# Side-chain substitutions in a minibinder against an Akkermansia DUF1508 protein

Target, a DUF1508 domain-containing protein from Akkermansia (possibly one domain of it): MKIKNITRYTYDTTAFQGWRLNICRNSRQFTKYFSDKQFGSPEAALQAALTMRNSIIDELKLRPNESETIFARYR

Starting binder, 78 residues: SEDERIRARNAALLRKAMRAARKSPKAFKKAIREFFSALEDAGDPGQSFYPLGLKLESGFNNGELEEALEEIEEEMAQ

Structure prediction before any mutation:
């Protein structure tokens, strides 16, 4: 199952297990990694990534020309 | 600062994994896991080392190690 802006990483293929959030706007890119271990579970890490994704997307809808300013606050 | 100490440790562990990649698959598996464990436990300020570790591991697994090493060195020099 694919989740918008989210990529799953597992120990099956990497030494990292967690999620990558990636959002591109106006030739700018935001990327952040959410570790299962750091957040305590795959589900908690995913929820953190989704919460941040939704917050960033909502801000971009309100101020579509200010992507780098918005991305910098979440980095 | 603490962020500078963390970045220095992450760089050292990444370079350790880079050296291990040229030695053997067993050495690499140990070193790259140690690297990611440190990121997960103590952090990665600015999240600059997660993509480098993933690039290294991908290069190792896909037979593109030397290209990955060169790209990582260039990014770390910035």
């Amino acid at each position: 199952m694919k989740i918008k802006n989210i990529t799953r990483y597992t120990y099956d293929t990497t030494a990292f297990q967690g999620w990558r959030l990636n959002i591109c706007r106006n030739s700018r890119q935001f990327t952040k990694y959410f570790s299962d271990k750091q957040f305590g579970s795959p589900e908690a890490a995913l929820q953190a990534a989704l919460t941040m994704r939704n917050s960033i997307i909502d801000e971009l809808k309100l101020r579509p020309n200010e992507s780098e300013t918005i991305f910098a606050r979440y980095r | 600062s603490e962020d500078e100490r963390i970045r220095a440790r992450n760089a050292a562990l990444l370079r350790k994994a880079m050296r291990a990649a040229r030695k053997s698959p067993k050495a690499f598996k140990k070193a790259i896991r140690e690297f990611f464990s440190a990121l997960e436990d103590a952090g990665d300020p600015g999240q600059s080392f997660y993509p480098l570790g993933l690039k290294l591991e991908s290069g190792f697994n896909n037979g593109e190690l030397e290209e990955a090493l060169e790209e990582i060195e260039e990014e770390m020099a910035q």

The site combined an aromatic patch on the target, formed by strand residues Y9 and Y33 and loop residue F16, with the neighbouring T14 and A15 and two lysines, K32 and K37. The binder met it with helices 2 and 3, laying F36, Y50 and L54 against the rings and placing E40 and D41 beside target K37.

All structures and outcomes here were computed, and none was tested experimentally. Each design was made from, and compared with, the best one so far, called the parent.

## The target's T14–F16 loop and nearby S35

E57K, on binder helix 3, ranked far worse than the starting parent. The glutamate had rested against target T14 and A15 and hydrogen-bonded to the A15 backbone. With lysine, the binder could not be placed reliably. Lysine reverses the charge and its side chain cannot accept a hydrogen bond, either of which could have mattered.

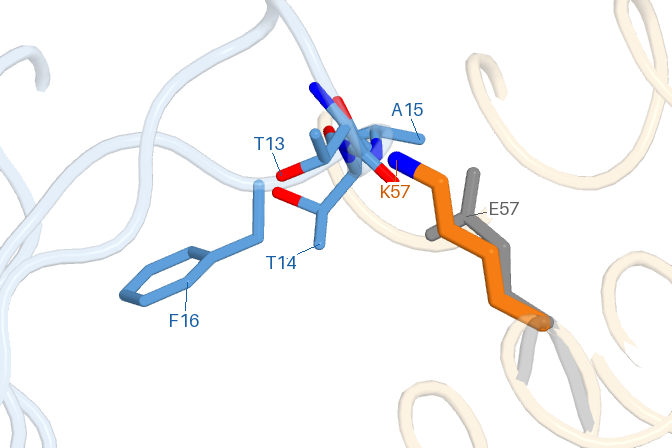
E57K laid onto the parent's pose, with the old side chain gray, the new one orange, and target T13, T14, A15 and F16 blue. These views use one predicted model apiece and draw its polar contacts as dashes; the text counts only contacts that most of the models share.

I32W, on helix 2, made the modelled interaction much weaker. Isoleucine had sat against target A15, whereas the tryptophan design found no dependable binding position. The indole was probably too bulky for a spot so close to the loop.

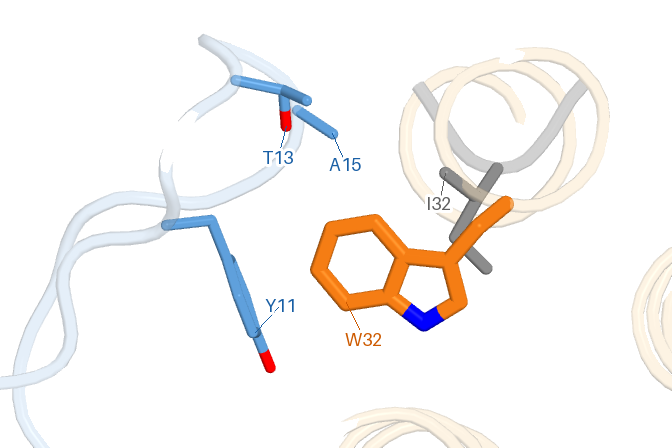
I32W with target Y11, T13 and A15.

E57Q and N61D, both on helix 3, left the ranking about where it was. Glutamine kept the contact with target T14 and the bond to the A15 backbone, though it no longer packed against A15. Binder residue 61 only grazed target T13 in either form, and binder E40 gained a backbone hydrogen bond to target Q38. An amide could apparently stand in for the carboxylate at 57.

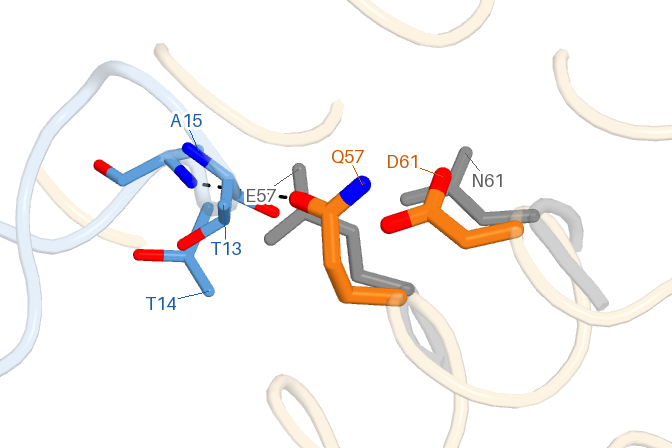
E57Q and N61D with target T13, T14 and A15.

With E40L on helix 2, the design ranked far worse. The glutamate had hydrogen-bonded to target S35 and lain against S35 and K37, and without it no convincing complex emerged. Leucine offers neither a hydrogen-bond acceptor nor a negative charge, which likely suited this polar, basic surface poorly.

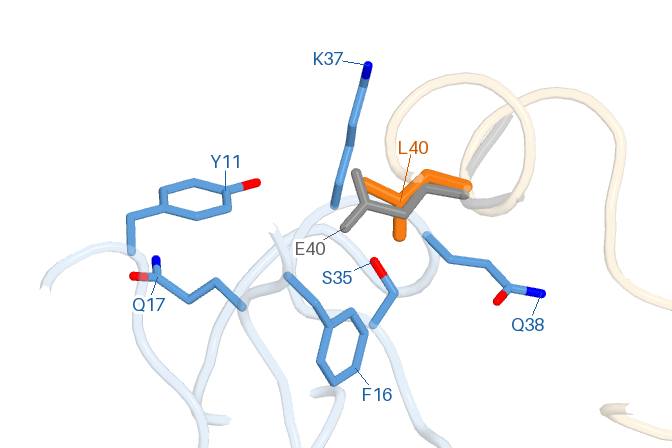
E40L laid onto the parent's pose, with target Y11, F16, Q17, S35, K37 and Q38.

E57R greatly weakened the modelled interaction. The glutamate's hold on target T14 and A15 gave way to an uncertain placement of the whole binder. Together with the lysine result, this suggested that a long, positive side chain was unwelcome beside the loop.

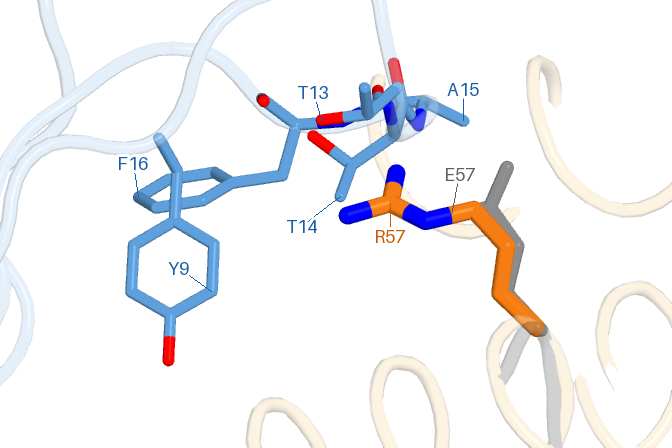
E57R laid onto the parent's pose, with target Y9 and T13 through F16.

E57N ranked level with the parent, so the starting design stayed in place. The shorter asparagine only brushed target T13, T14 and A15 and made no backbone bond. Elsewhere, binder D44 gained a salt bridge to target K32, while binder E40 lost its bond to target S35. Neither the charge nor the hydrogen bond at 57 seemed essential, although the new bridge may have offset a loss.

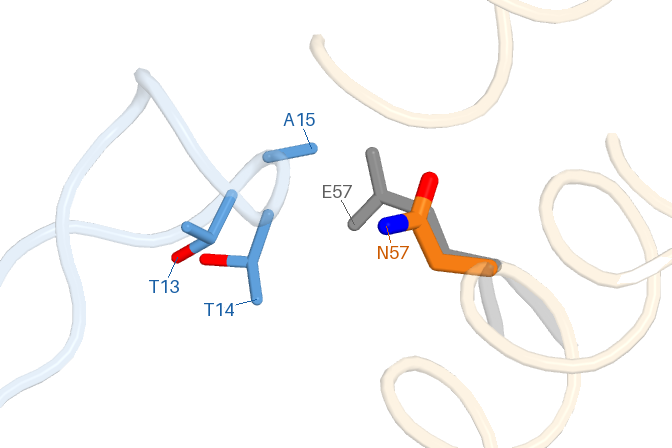
E57N with target T13, T14 and A15.

## The aromatic patch and the helices behind the interface

N10L, on helix 1, strengthened the modelled interaction, and this design became the parent. Neither side chain had a lasting contact with the target. Binder E40, however, traded its bond to target S35 for one to the Q17 backbone and settled against F16, and binder D44 bridged to target K32. Leucine favors a helix more than asparagine does, so it may have helped indirectly by steadying the fold.

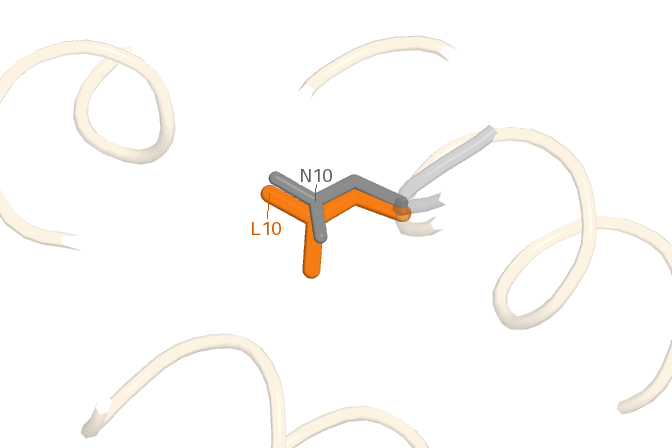
N10L, with no target residue close enough to draw.

L39A on helix 2, paired with G43P in the following loop, ranked far worse. Position 39 had no persistent target contact before or after, while proline pressed on target Q38, which glycine had scarcely reached. Binder E40 lost its bond to target Q17, and binder D44 its bridge to target K32. Proline restricts the backbone far more than glycine and may have distorted the turn between the two binding helices.

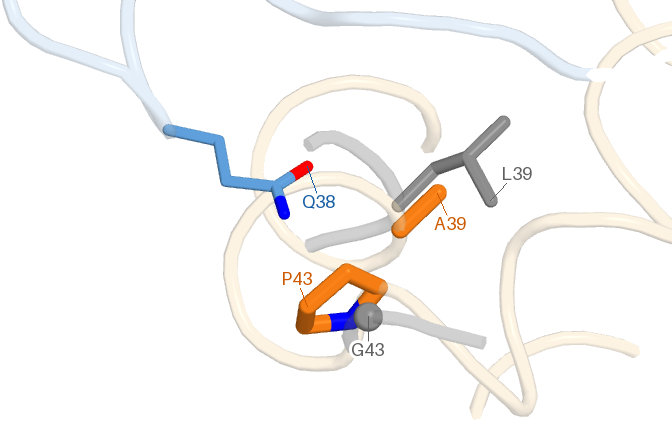
G43P and L39A with target Q38.

Combining F36H on helix 2 with L54F on helix 3 gave a much weaker modelled interaction. Histidine kept the contact with target F16 but moved from A15 to T14. The new phenylalanine reached target Y11 and F16 as well as leucine's partners, Y9 and Y33. Binder I32 also slid from target A15 to T14, and binder E40 lost its bond to target Q17. A more polar ring at 36 or crowding at 54 could have been responsible, but touching more target residues evidently did not ensure a better fit.

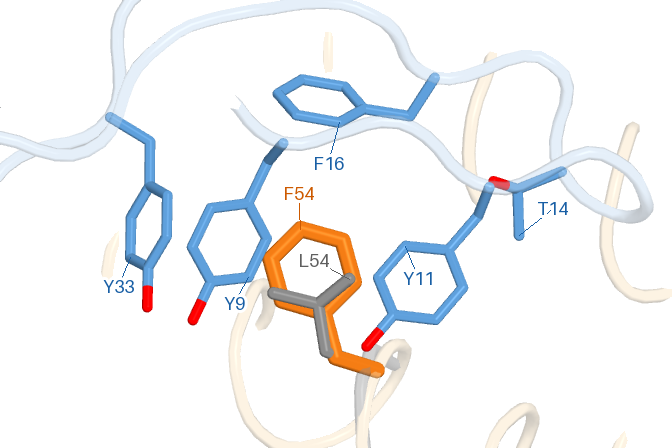
L54F with target Y9, Y11, T14, F16 and Y33.

P45V, near the start of helix 3, made little difference to the ranking. Neither residue engaged the target consistently. The bond from binder E40 to the target Q17 backbone disappeared here too, so its loss alone probably did not explain the two preceding results.

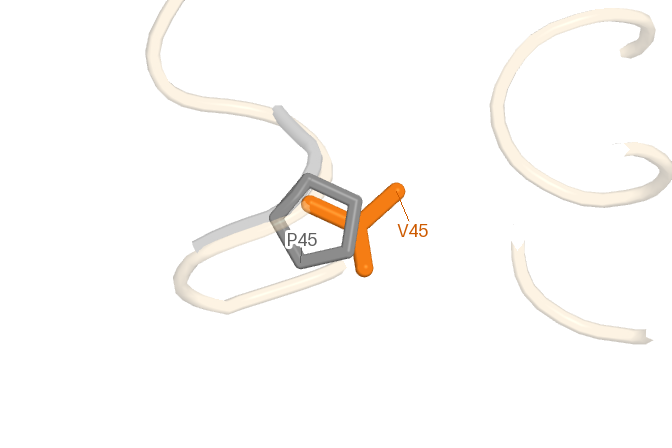
P45V, with no target residue in drawing range.

E2R on helix 1 and P25R on helix 2 left the modelled interaction essentially unchanged. Neither position held a target contact before or after, and added positive charge seemed tolerable away from the site.

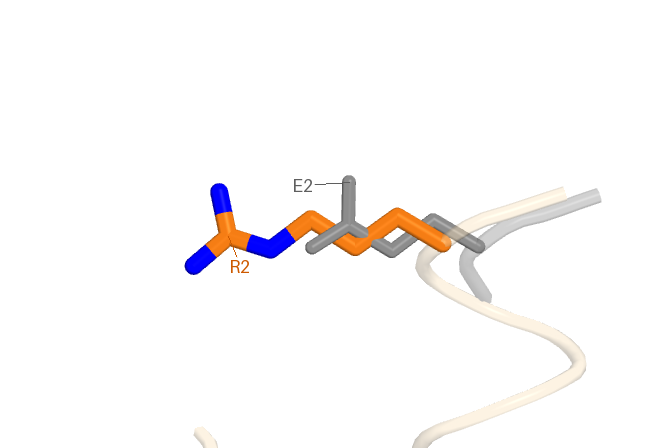
E2R, with no target residue near enough to show.

L39A alone ranked about the same as the parent and was not kept. The position again stayed out of the interface, while binder E40 switched its hydrogen bond from target Q17 back to S35. This pointed to G43P, alone or in combination with the alanine, as the source of the earlier pair's large drop.

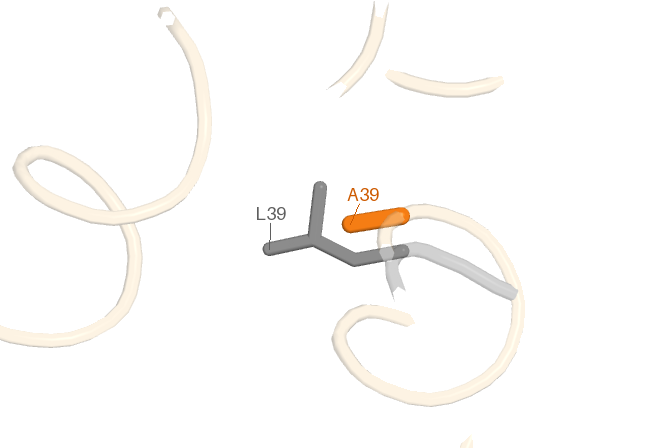
L39A, with no target residue close enough to draw.

Together, E40L and L54A ranked far worse. In the parent, E40 had touched target F16, S35 and K37 and bonded to the Q17 backbone, while binder L54 had covered target Y9 and Y33. The new design had no trustworthy docking position. Alanine would leave those rings less covered, but E40L had been similarly damaging by itself, so the cost of L54A remained unknown.

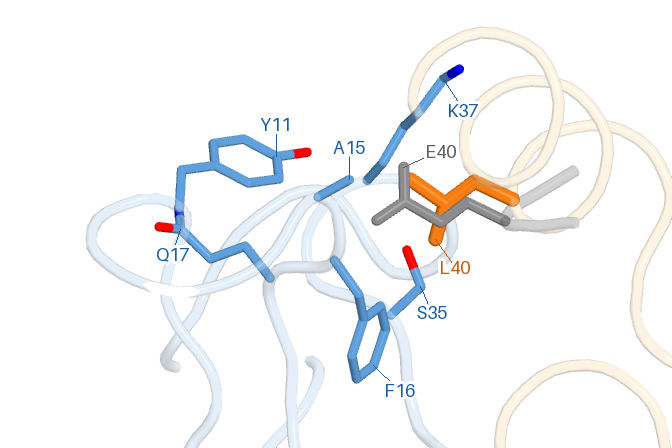
E40L laid onto the parent's pose, with target Y11, A15, F16, Q17, S35 and K37.

With A21S on helix 1 and E75L on helix 4, the modelled interaction became stronger, and both joined N10L in the parent. Neither position made a stable target contact in either form, so their contacts did not explain the gain. An effect on the binder's own fold was plausible, but neither substitution was tested separately.

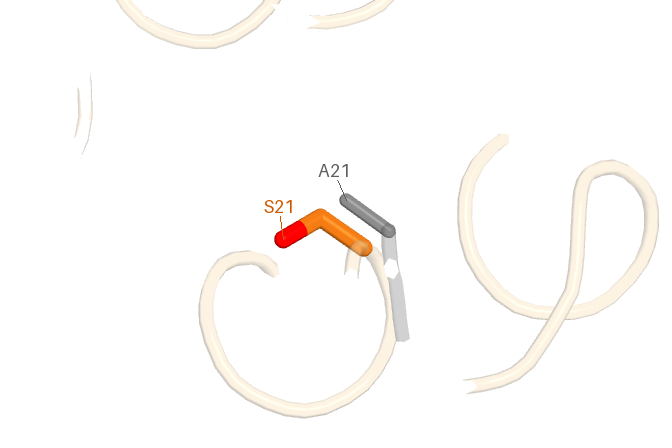
A21S, with no target residue in drawing range.

## The target's lysines and the loop edge

D41R on helix 2 with L54K on helix 3 ranked far below the new parent. D41 had formed a salt bridge with target K37, and binder L54 had leaned on target Y9 and Y33. After the substitutions, the binder's position was unresolved. Arginine would face a like charge and lysine would bring a charge onto the aromatic patch, so either could have done the damage.

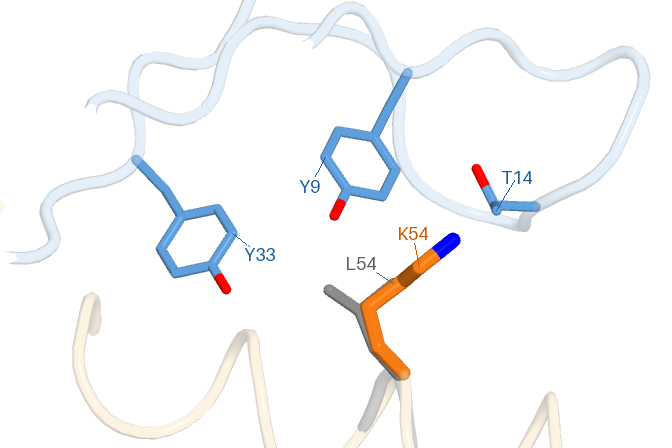
L54K laid onto the parent's pose, with target Y9, T14 and Y33.

S37Q on helix 2, together with E57H, weakened the modelled interaction sharply. In this parent, serine had made both side-chain and backbone hydrogen bonds with target K37, which glutamine hardly touched. Histidine stayed against target T14 but let go of A15, and binder E40 lost its bonds to target Y11 and Q17. Glutamine may have been too long to reproduce serine's geometry, although the rigid imidazole at 57 could equally have been at fault.

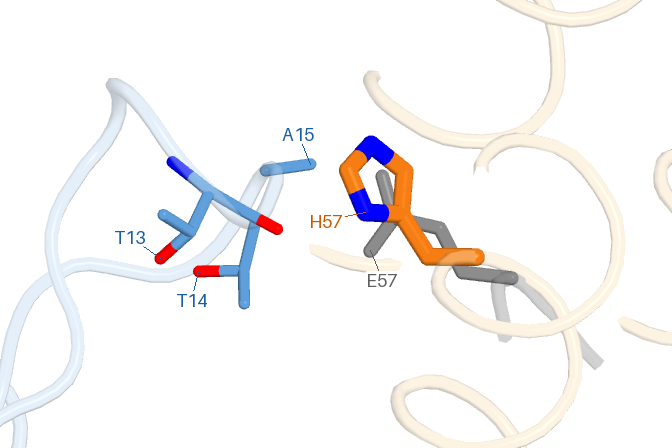
E57H with target T13, T14 and A15.

The design carrying S37G and, on helix 3, D44W also ranked far worse. Glycine gave up the hydrogen bonds to target K37, and tryptophan lost the bridge to target K32 without finding another partner. The binder shifted, with its F36 leaving target A15 and F16, and its K29 and R33 engaging target D12. Removing polar links to both lysines at once may have let it slide.

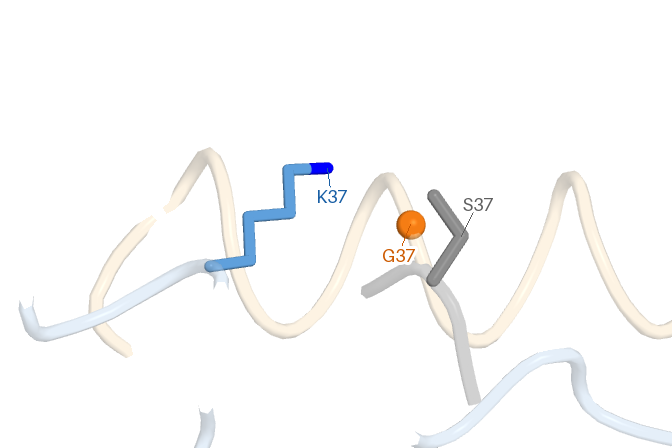
S37G with target K37.

D41N combined with Q47S on helix 3 made the modelled interaction far weaker. D41 had paired with target K37, while binder Q47 had lain along target K32 and Y33 and bonded to the Y33 backbone. No reliable complex was predicted afterwards. Asparagine keeps aspartate's shape without its charge, and serine was probably too short to reach the strand, but the two effects could not be separated.

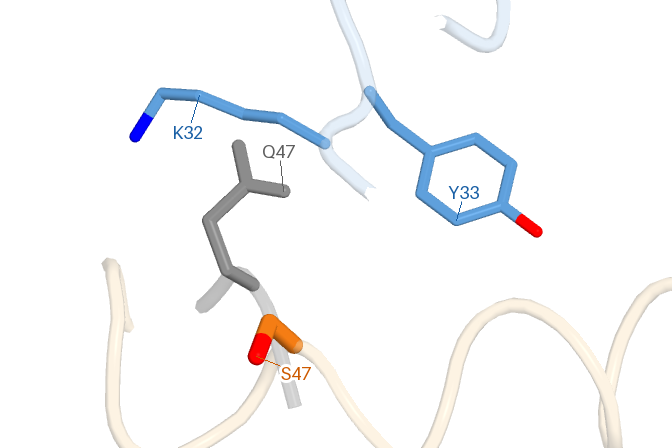
Q47S with target K32 and Y33.

F36Y with E57L ranked much worse. Tyrosine preserved the contacts with target A15 and F16, whereas leucine left target T14 and A15 for Y11. Binder I32 also came off target A15, and binder S37 lost its bonds to target K37. A new contact between binder P51 and target Y33 did not compensate. Either the added hydroxyl or the nonpolar residue at 57 may have disturbed how the helices were seated.

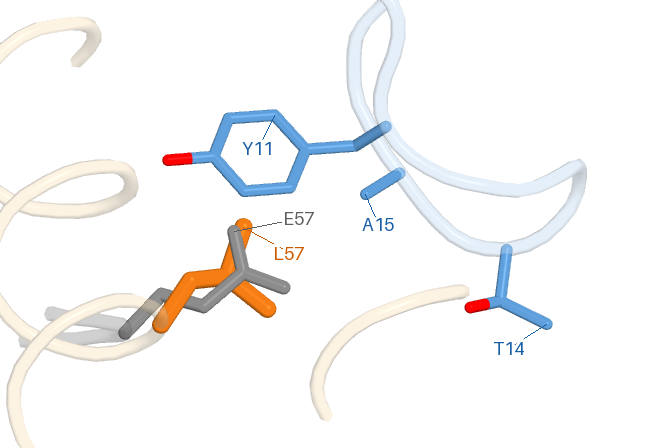
E57L with target Y11, T14 and A15.

## The interface as a whole

The best design carried N10L, A21S and E75L and ranked far better than the start. All three lay outside the confidently predicted interface, and no substitution of a contacting residue improved on its parent.

Final binder: SEDERIRARLAALLRKAMRASRKSPKAFKKAIREFFSALEDAGDPGQSFYPLGLKLESGFNNGELEEALEEIEELMAQ

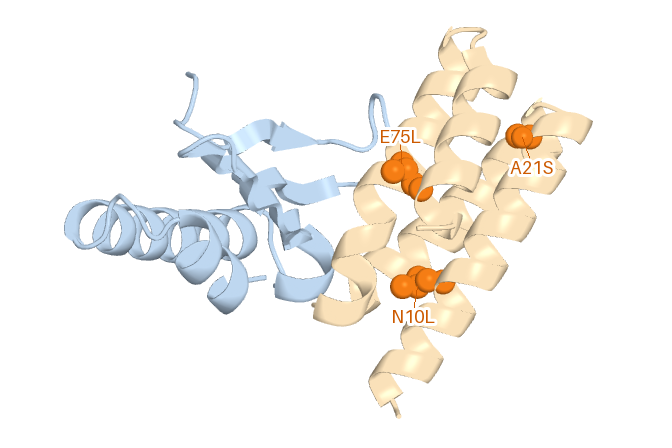
The final complex, with the target pale blue, the binder pale orange, and the side chains changed by N10L, A21S and E75L as orange spheres.

The predictions favor a binder with a closely fitted hydrophobic centre: I32 on target A15, F36 on target A15 and F16, Y50 on target F16 and Y33, and L54 on target Y9 and Y33. Y50 was never varied, so its role rests on contacts alone.

Around that centre, they favor acidic and hydrogen-bonding side chains. The clearest case is glutamate at binder position 40, which reached target Y11, F16, Q17, S35 and K37. Paired substitutions also support keeping aspartates at 41 and 44 for target K37 and K32, serine at 37 for target K37, and glutamine at 47 for the target Y33 backbone. Position 57 accommodates glutamate, glutamine or asparagine.

The predictions argue against positive charge at binder position 57, tryptophan at 32, leucine at 40 and probably proline at 43. They favor preserving this binding face and looking for gains in the helices that support it.